# Tuning a nanobody against a DUF4031 domain-containing protein

Target, a DUF4031 domain-containing protein: MAVYVDNAFAVGNWGRWTGGGHLQADTPEELHEFAGRIGLRREWFQAKPGRPENDHYDLTRKGRERALELGAVDEDRAAGARRRRVIRQDRQTRGATAQADCW

Starting nanobody binder, numbered sequentially: QWQLVESGGGLVQAGGSLRLSCTASGFNFKDHSMGWYRQTAGNEREWVAFILISGFTTYADSVKGRFTISRDNAKNTVYLQMNSLKPEDTAVYYCAAIERSRSGANQYWGQGTPVTVSS

Predicted starting complex, target first:
């Protein structure tokens, strides 16, 4: 189980977010606990209904560095896409298995 | 290799104070984030506080305003000042060092120092 950061805001001008990225985790519990540890407020959380693998916090440059210092995995875009796809597929598989078990 | 030795634990009355120390060796102390965890019987270790390389400090909600983490890089030592202690702070306190890598981080632990807060 791990926490991840990307570098989504590394290129271009993103204002206060320049040099930052997104914070994600394998589970919501890990995400919120870790976010609190690096000083994020819970109300900054961005839920993505229907696609919870995209749930995240936005990070400033300093926030991203704090996350990395505390052990977040530094993830490139392709690795992040693969990780989120696996989460989505696992959710769909568990749903199908649970429906089969209900009969 | 990485060694962490905690001290300063003991028995204290509720409302009292203790200062824990953790002296590190075997790594470049100033380049690593440090923290404190605690563990009560029958439970998993719980995070208490971190101090980052930059000096940024962060605390669990249960200890905010009562505990202060600090570090002295010249002495390779991290401290936890615990004030206004409560019986629920009774635990074994562990110093932690964070080894950061591209794939995440490892945490290295001391042996722990017991703290008992009596009512």
């Amino acid at each position: 189980m791990a926490v991840y950061v990307d570098n989504a805001f590394a290129v271009g001008n993103w204002g206060r977010w320049t040099g930052g990225g997104h914070l994600q985790a394998d589970t919501p519990e890990e995400l919120h606990e870790f976010a609190g540890r690096i000083g994020l407020r819970r109300e900054w959380f961005q839920a993505k209904p229907g696609r919870p693998e995209n749930d995240h916090y936005d990070l400033t440059r300093k926030g991203r560095e704090r996350a990395l210092e505390l052990g977040a995995v530094d993830e490139d875009r392709a690795a992040g896409a693969r990780r989120r796809r696996v989460i989505r597929q696992d959710r769909q598989t568990r749903g199908a298995t649970a429906q089969a078990d209900c009969w | 290799q990485w060694q962490l030795v905690e001290s300063g634990g003991g028995l204290v009355q509720a409302g009292g104070s203790l200062r824990l120390s953790c002296t590190a060796s075997g790594f470049n102390f100033k380049d690593h984030s440090m923290g404190w965890y605690r563990q009560t019987a029958g439970n998993e270790r719980e995070w208490v506080a971190f101090i980052l390389i930059s000096g940024f400090t962060t605390y669990a909600d249960s200890v905010k305003g009562r505990f202060t983490i600090s570090r002295d890089n010249a002495k390779n030592t991290v401290y936890l000042q615990m004030n206004s202690l409560k019986p629920e702070d009774t635990a074994v306190y562990y110093c932690a060092a964070i080894e950061r890598s591209r794939s995440g981080a490892n945490q290295y632990w001391g042996q722990g120092t017991p703290v008992t807060v009596s009512s």

Every structure and effect on binding described here is computed, not measured.

## CDR2 and CDR3

Problem: What happens to affinity when the binder takes Phe50 to Glu and Ile53 to Lys in CDR2, plus Ala105 to Thr in CDR3? Phe50 rests against target Arg37 and Leu70, Ile53 against target Glu69, and Ala105 against target Gly71.

Solution: Predicted affinity falls, and no reliable pose emerges. A charge beside the target's nonpolar Leu70 may contribute.

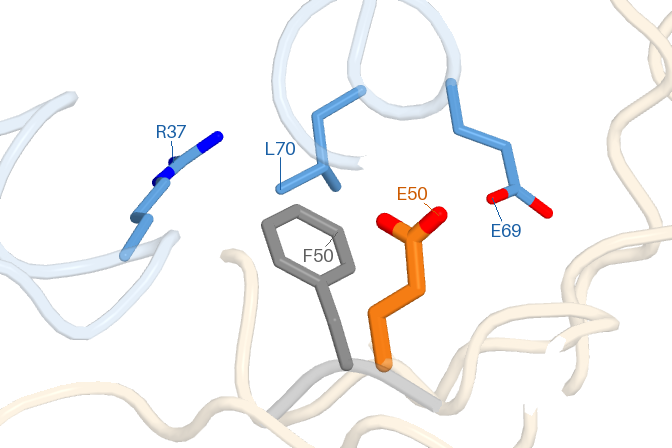
Phe50 to Glu near target Arg37, Glu69 and Leu70, with the old side chain gray, the new one orange and target residues blue. Dashes in these pictures mark polar contacts in a single prediction; the text counts only contacts that most of the models share.

Problem: Do Leu52 to Arg, Ile53 to Tyr and Phe56 to Trp leave binding unchanged? These CDR2 residues together cover target Ile38, Arg66, Glu69 and Leu70.

Solution: No, predicted binding drops sharply, with no dependable pose. Larger side chains may crowd the patch, and Arg52 may repel target Arg66.

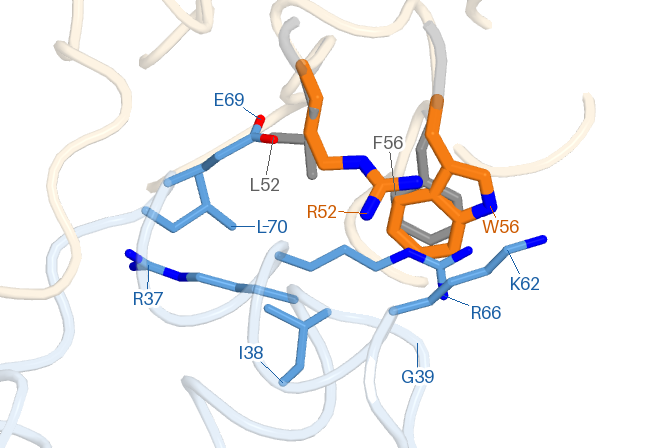
Leu52 to Arg and Phe56 to Trp, overlaid on the earlier pose near target Ile38, Arg66 and Leu70.

Problem: What is the expected effect of Ser54 to His, Arg100 to Tyr and Arg102 to Asn? Arg100 hydrogen-bonds to the backbone of target Leu68; the others only graze the target.

Solution: They are expected to diminish binding. Placement is uncertain, but losing that hydrogen bond could matter.

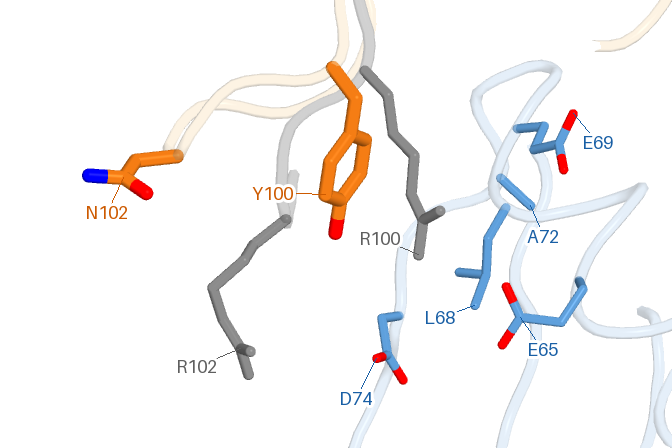
Arg100 to Tyr and Arg102 to Asn, overlaid on the earlier pose near target Leu68 and Asp74.

Problem: True or false: Thr58 to Phe, Arg100 to Tyr and Ser103 to Ile weaken the binder. Thr58 and Arg100 hydrogen-bond to the target backbone at Arg37 and Leu68, while Ser103 brushes target Val73.

Solution: False; predicted binding barely shifts, and the start remains the running best. The pose changes, however: Phe58 meets target Trp17 and Trp44, and Tyr100 hydrogen-bonds to target Gln24 and Arg84, perhaps compensating for the old contacts.

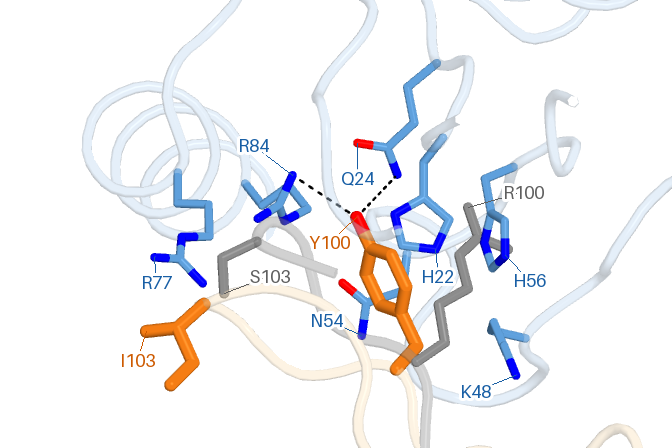
Arg100 to Tyr and Ser103 to Ile near target Gln24, Arg77 and Arg84, with the old binder overlaid on the new pose.

Problem: What happens to affinity with Phe56 to Leu and Arg102 to Met? Phe56 lies against target Ile38 and Arg66; Arg102 skims target Val73 and Asp74.

Solution: Computed affinity falls, without a trustworthy pose. Losing either the aromatic face or the positive charge could be responsible.

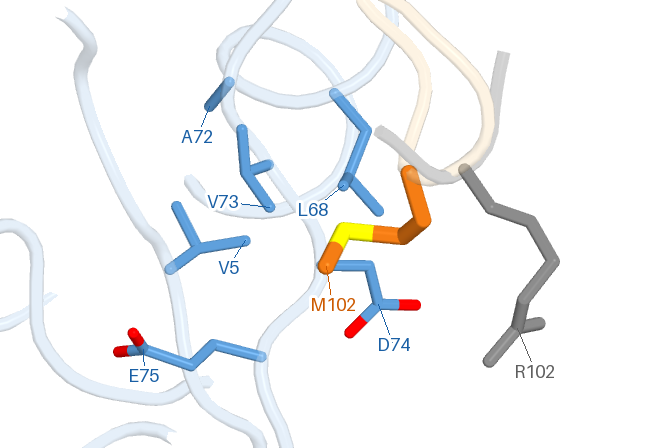
Arg102 to Met, overlaid on the earlier pose near target Val73 and Asp74.

Problem: Do Lys30 to Ser, Ser103 to Arg and Ala105 to Gly leave binding unchanged? Lys30, in CDR1, has no lasting contact, Ser103 brushes target Val73, and Ala105 touches target Gly71.

Solution: No, predicted binding goes up, and this variant becomes the running best. Gly105 forms a backbone-to-backbone hydrogen bond with target Gly71, and the backbone of binder Ser54 bonds to target Glu69, although binder Leu52 loses some packing. Removing a methyl group may let CDR3 approach closer, but no variant isolates that mutation.

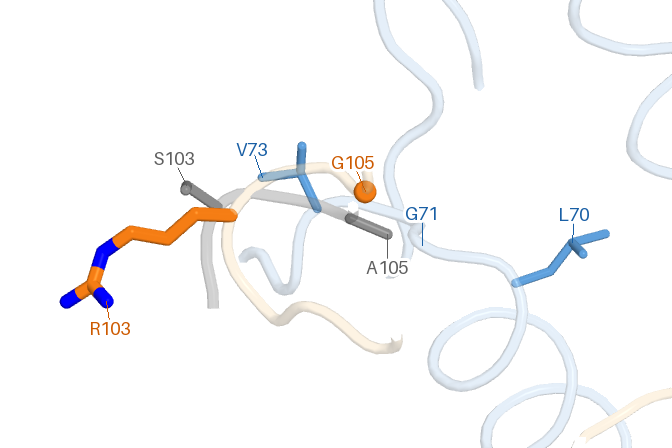
Ala105 to Gly and Ser103 to Arg near target Gly71 and Val73.

Problem: What should we expect from Ser101 to Thr and Arg102 to Lys? Ser101 grazes the target around Ala72. In the running best, Arg102 holds target Asp74 through a salt bridge and a backbone hydrogen bond.

Solution: Binding is expected to diminish greatly. Thr101 stays marginal, and Lys102 loses both bonds despite keeping the charge, suggesting that arginine's reach or the loop's shape matters.

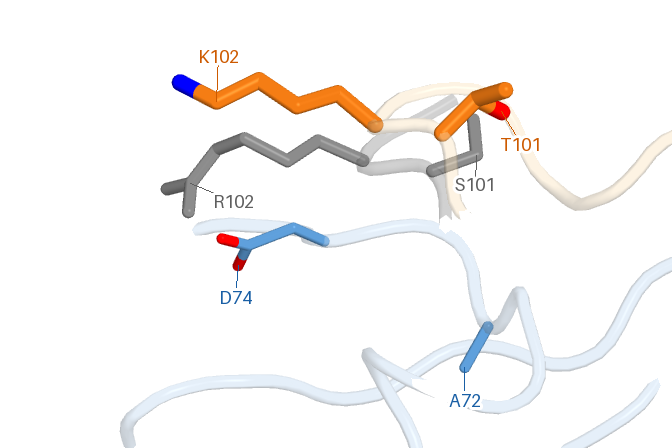
Arg102 to Lys and Ser101 to Thr near target Ala72 and Asp74.

## Facing the target's helices

Problem: True or false: Leu52 to Phe and Thr58 to Tyr weaken the binder. Leu52 contacts target Arg66, and Thr58 hydrogen-bonds to the backbone of target Arg37.

Solution: True, it is predicted to be far weaker, and its placement is unresolved. The rings may be too bulky here.

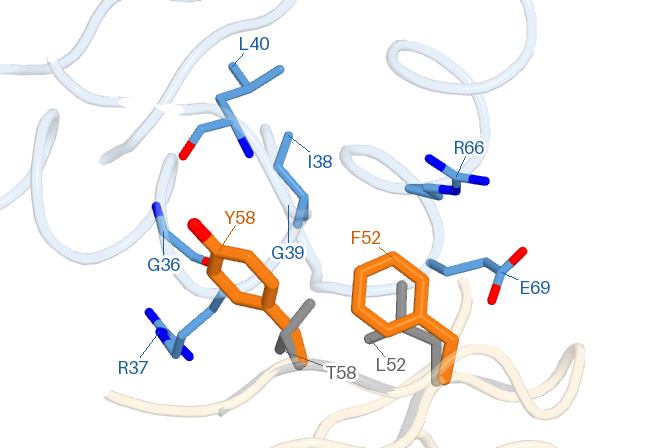
Thr58 to Tyr and Leu52 to Phe, overlaid on the earlier pose near target Arg37 and Arg66.

Problem: What happens to affinity with Ser33 to Met and Phe50 to Tyr? Ser33, in CDR1, hydrogen-bonds to the backbone of target Glu69; Phe50 spans target Arg37 and Leu70.

Solution: Predicted affinity falls steeply, with no reliable pose. Methionine cannot replace serine's bond, and tyrosine's hydroxyl may be costly to bury.

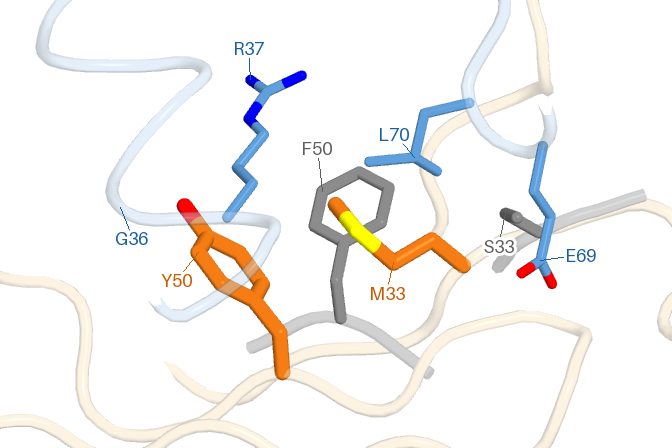
Phe50 to Tyr and Ser33 to Met near target Arg37, Glu69 and Leu70.

Problem: Do Ser33 to Thr, Ile53 to Pro and Gln107 to Glu leave binding unchanged? Ser33 and the Ile53 backbone bond to target Glu69; Gln107, in CDR3, lacks a steady partner.

Solution: No, modelled binding goes far down. No pose is convincing, but proline lacks a backbone amide hydrogen, which may break the bond to target Glu69.

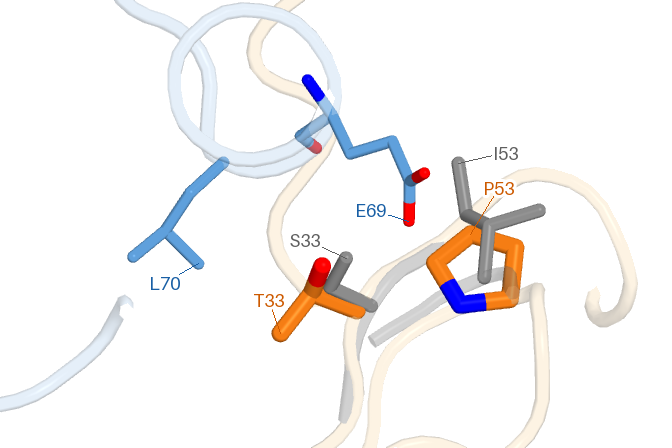
Ser33 to Thr and Ile53 to Pro, overlaid on the earlier pose near target Glu69 and Leu70.

Problem: What is the expected effect of Ile53 to Asn and Phe56 to Met? Ile53 leans on target Glu69, and Phe56 on target Gly39 and Arg66.

Solution: They are expected to diminish binding greatly. The pose is uncertain; both mutations may sacrifice well-fitted nonpolar surface.

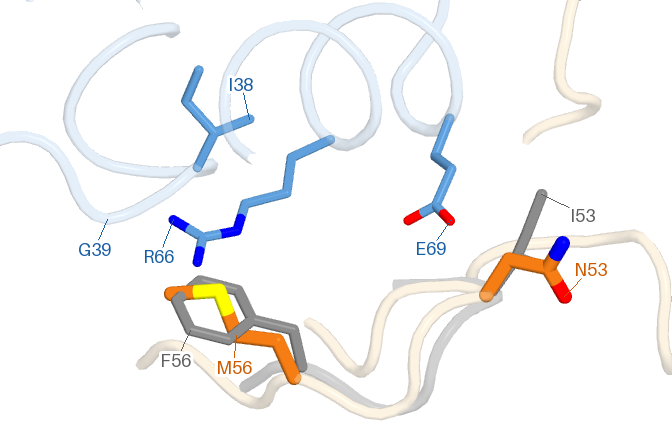
Phe56 to Met and Ile53 to Asn near target Gly39, Arg66 and Glu69.

## CDR3 and target Leu68 through Asp74

Problem: True or false: Ile98 to Val and Arg103 to His weaken the binder. Ile98 touches target Leu70, and Arg103 skims target Val73.

Solution: False; predicted binding barely shifts, and the running best stays. Both contacts persist, so the smaller valine apparently suffices.

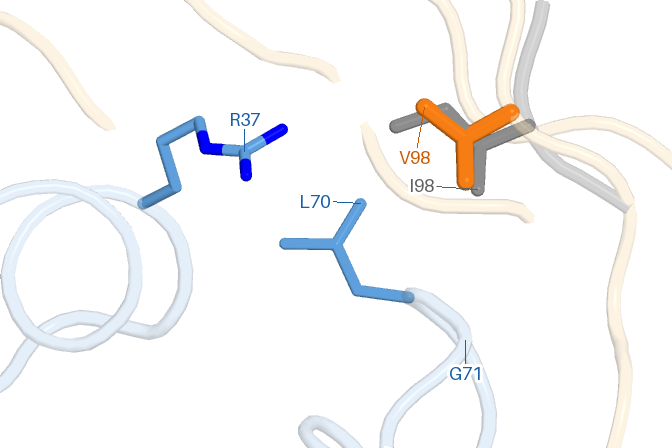
Ile98 to Val near target Arg37 and Leu70.

Problem: What happens to affinity with Phe50 to Met, Arg100 to His and Arg103 to Tyr? Phe50 meets target Arg37 and Leu70, Arg100 meets target Glu69, and Arg103 grazes target Val73.

Solution: Computed affinity falls sharply, without a dependable pose. Every variant replacing Phe50 fares poorly, hinting that its ring matters, though it never changes alone.

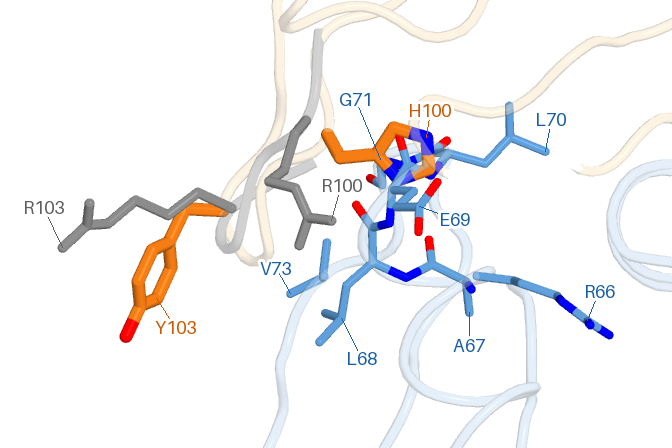
Arg100 to His and Arg103 to Tyr, overlaid on the earlier pose near target Glu69 and Val73.

Problem: Do Ser101 to Thr and Arg102 to Ser leave binding unchanged? Ser101 lightly touches the target, while Arg102 pairs with target Asp74.

Solution: No, predicted binding goes down. That pairing disappears, as do hydrogen bonds to the target backbone at Glu69 and Gly71. The lost salt bridge is a plausible cause, but Thr101, also present in the lysine variant, may share responsibility.

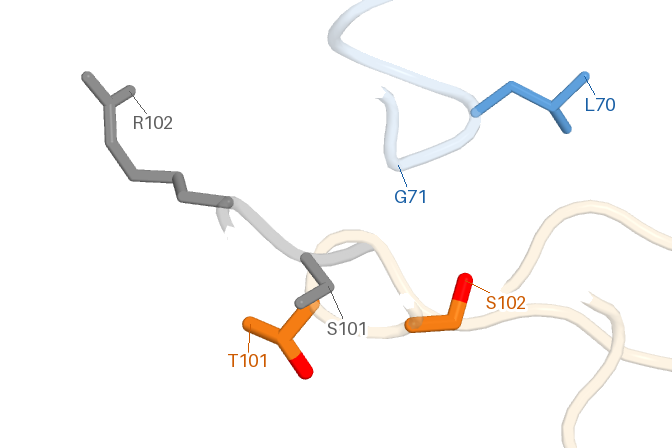
Arg102 to Ser and Ser101 to Thr near target Leu70 and Gly71, with the old binder overlaid on the new pose.

## CDR1 and the neighboring loops

Problem: What should we expect from His32 to Leu and Met34 to Leu? Neither CDR1 residue steadily contacts the target.

Solution: They are expected to enhance binding, and both join the running best. Neither leucine engages the target, but binder Leu52 regains contact with target Leu70. Loop support may improve, though direct contacts do not explain the gain.

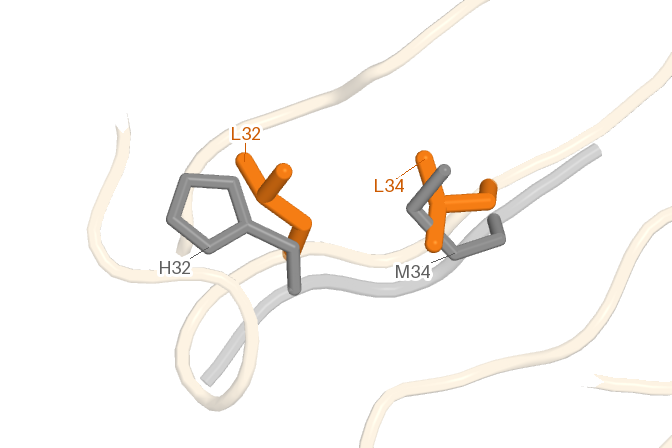
His32 to Leu and Met34 to Leu, with no target residue close enough to draw.

Problem: True or false: Ile53 to Ser and Ser101 to Ile weaken the binder. Ile53 lies against target Glu69; Ser101 brushes target Gly71 and Ala72.

Solution: True, it is predicted to be much weaker. Ser53 adds a hydrogen bond to target Glu69, but its packing and binder Ser54's bonds to that glutamate vanish, and Ile101 finds no partner. The new bond probably cannot repay those losses.

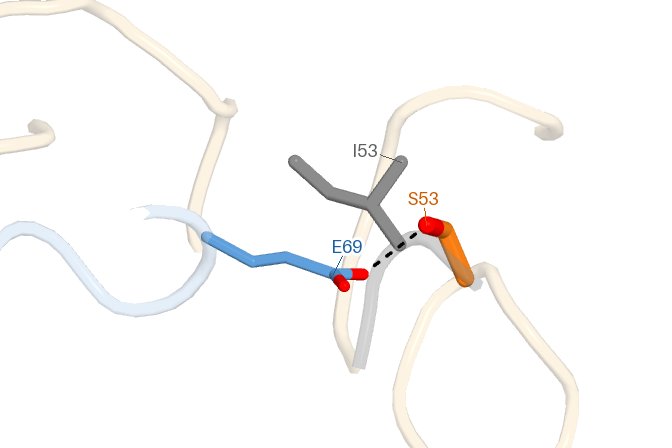
Ile53 to Ser beside target Glu69.

Problem: What happens to affinity with Asn28 to Ile and Asp31 to Arg? Both sit in CDR1 without lasting target contacts.

Solution: Predicted affinity falls. Neither new residue engages the target, yet binder Arg102 releases target Asp74, suggesting an indirect effect.

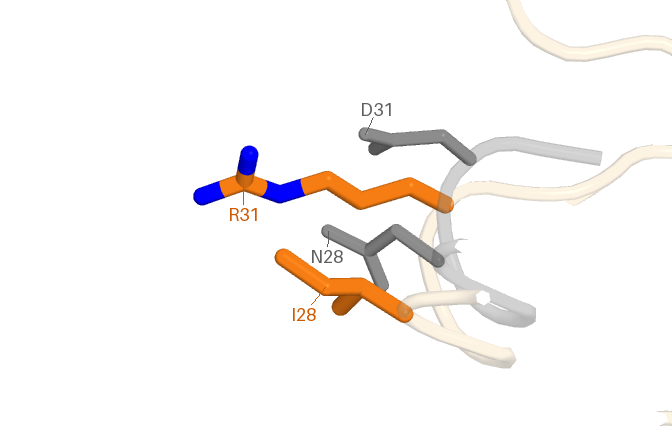
Asn28 to Ile and Asp31 to Arg, with no target residue close enough to draw.

Problem: Do Asn28 to Ile and Gln107 to Glu leave binding unchanged? Asn28 has no steady target partner, and Gln107 just reaches target Arg37.

Solution: No, predicted binding goes down, although Glu107 forms a salt bridge with target Arg37. Ile28, shared with the previous variant, may be the liability; the contacts do not explain the loss.

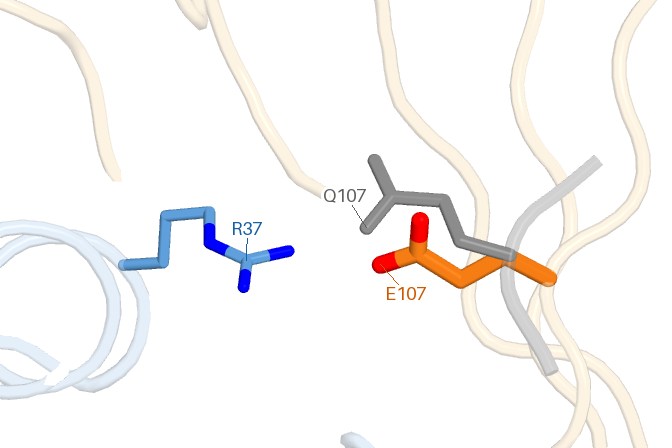
Gln107 to Glu beside target Arg37.

## The whole interface

The overall best carries Lys30 to Ser, His32 to Leu, Met34 to Leu, Ser103 to Arg and Ala105 to Gly. It is predicted to bind far better than the start, through an interface modelled with moderate confidence.

Final nanobody: QWQLVESGGGLVQAGGSLRLSCTASGFNFSDLSLGWYRQTAGNEREWVAFILISGFTTYADSVKGRFTISRDNAKNTVYLQMNSLKPEDTAVYYCAAIERSRRGGNQYWGQGTPVTVSS

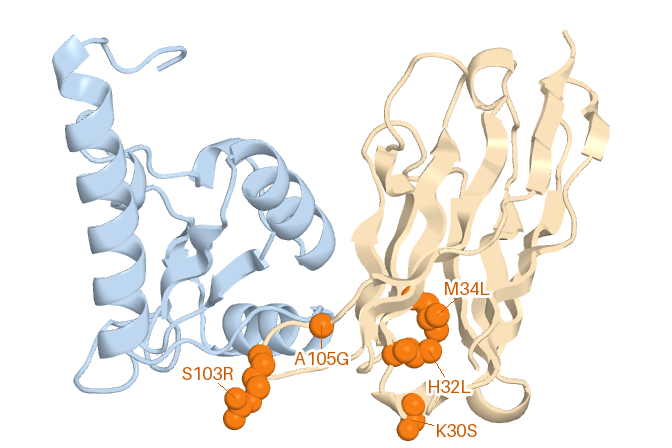
The final complex, with the target pale blue, the binder pale orange and side chains that differ from the start as orange spheres.

The predictions favor nonpolar packing around target Arg37, Ile38, Arg66 and Leu70, supplied by the binder's aromatic Trp47, Phe50 and Phe56, with Leu52 and isoleucine or valine at 98. They favor small hydroxyl side chains at binder positions 33, 54 and 58 for hydrogen bonds to target Glu69 and the Arg37 backbone, with binder Ile53 covering the glutamate. In CDR3, they favor Arg102 opposite target Asp74 and Gly105 against target Gly71.

Because the mutations come in groups, these individual preferences remain inferences. The predictions argue against adding bulk or charge to the CDR2 patch, placing proline at binder position 53, enlarging binder Ser101, or giving up established packing for a new polar bond.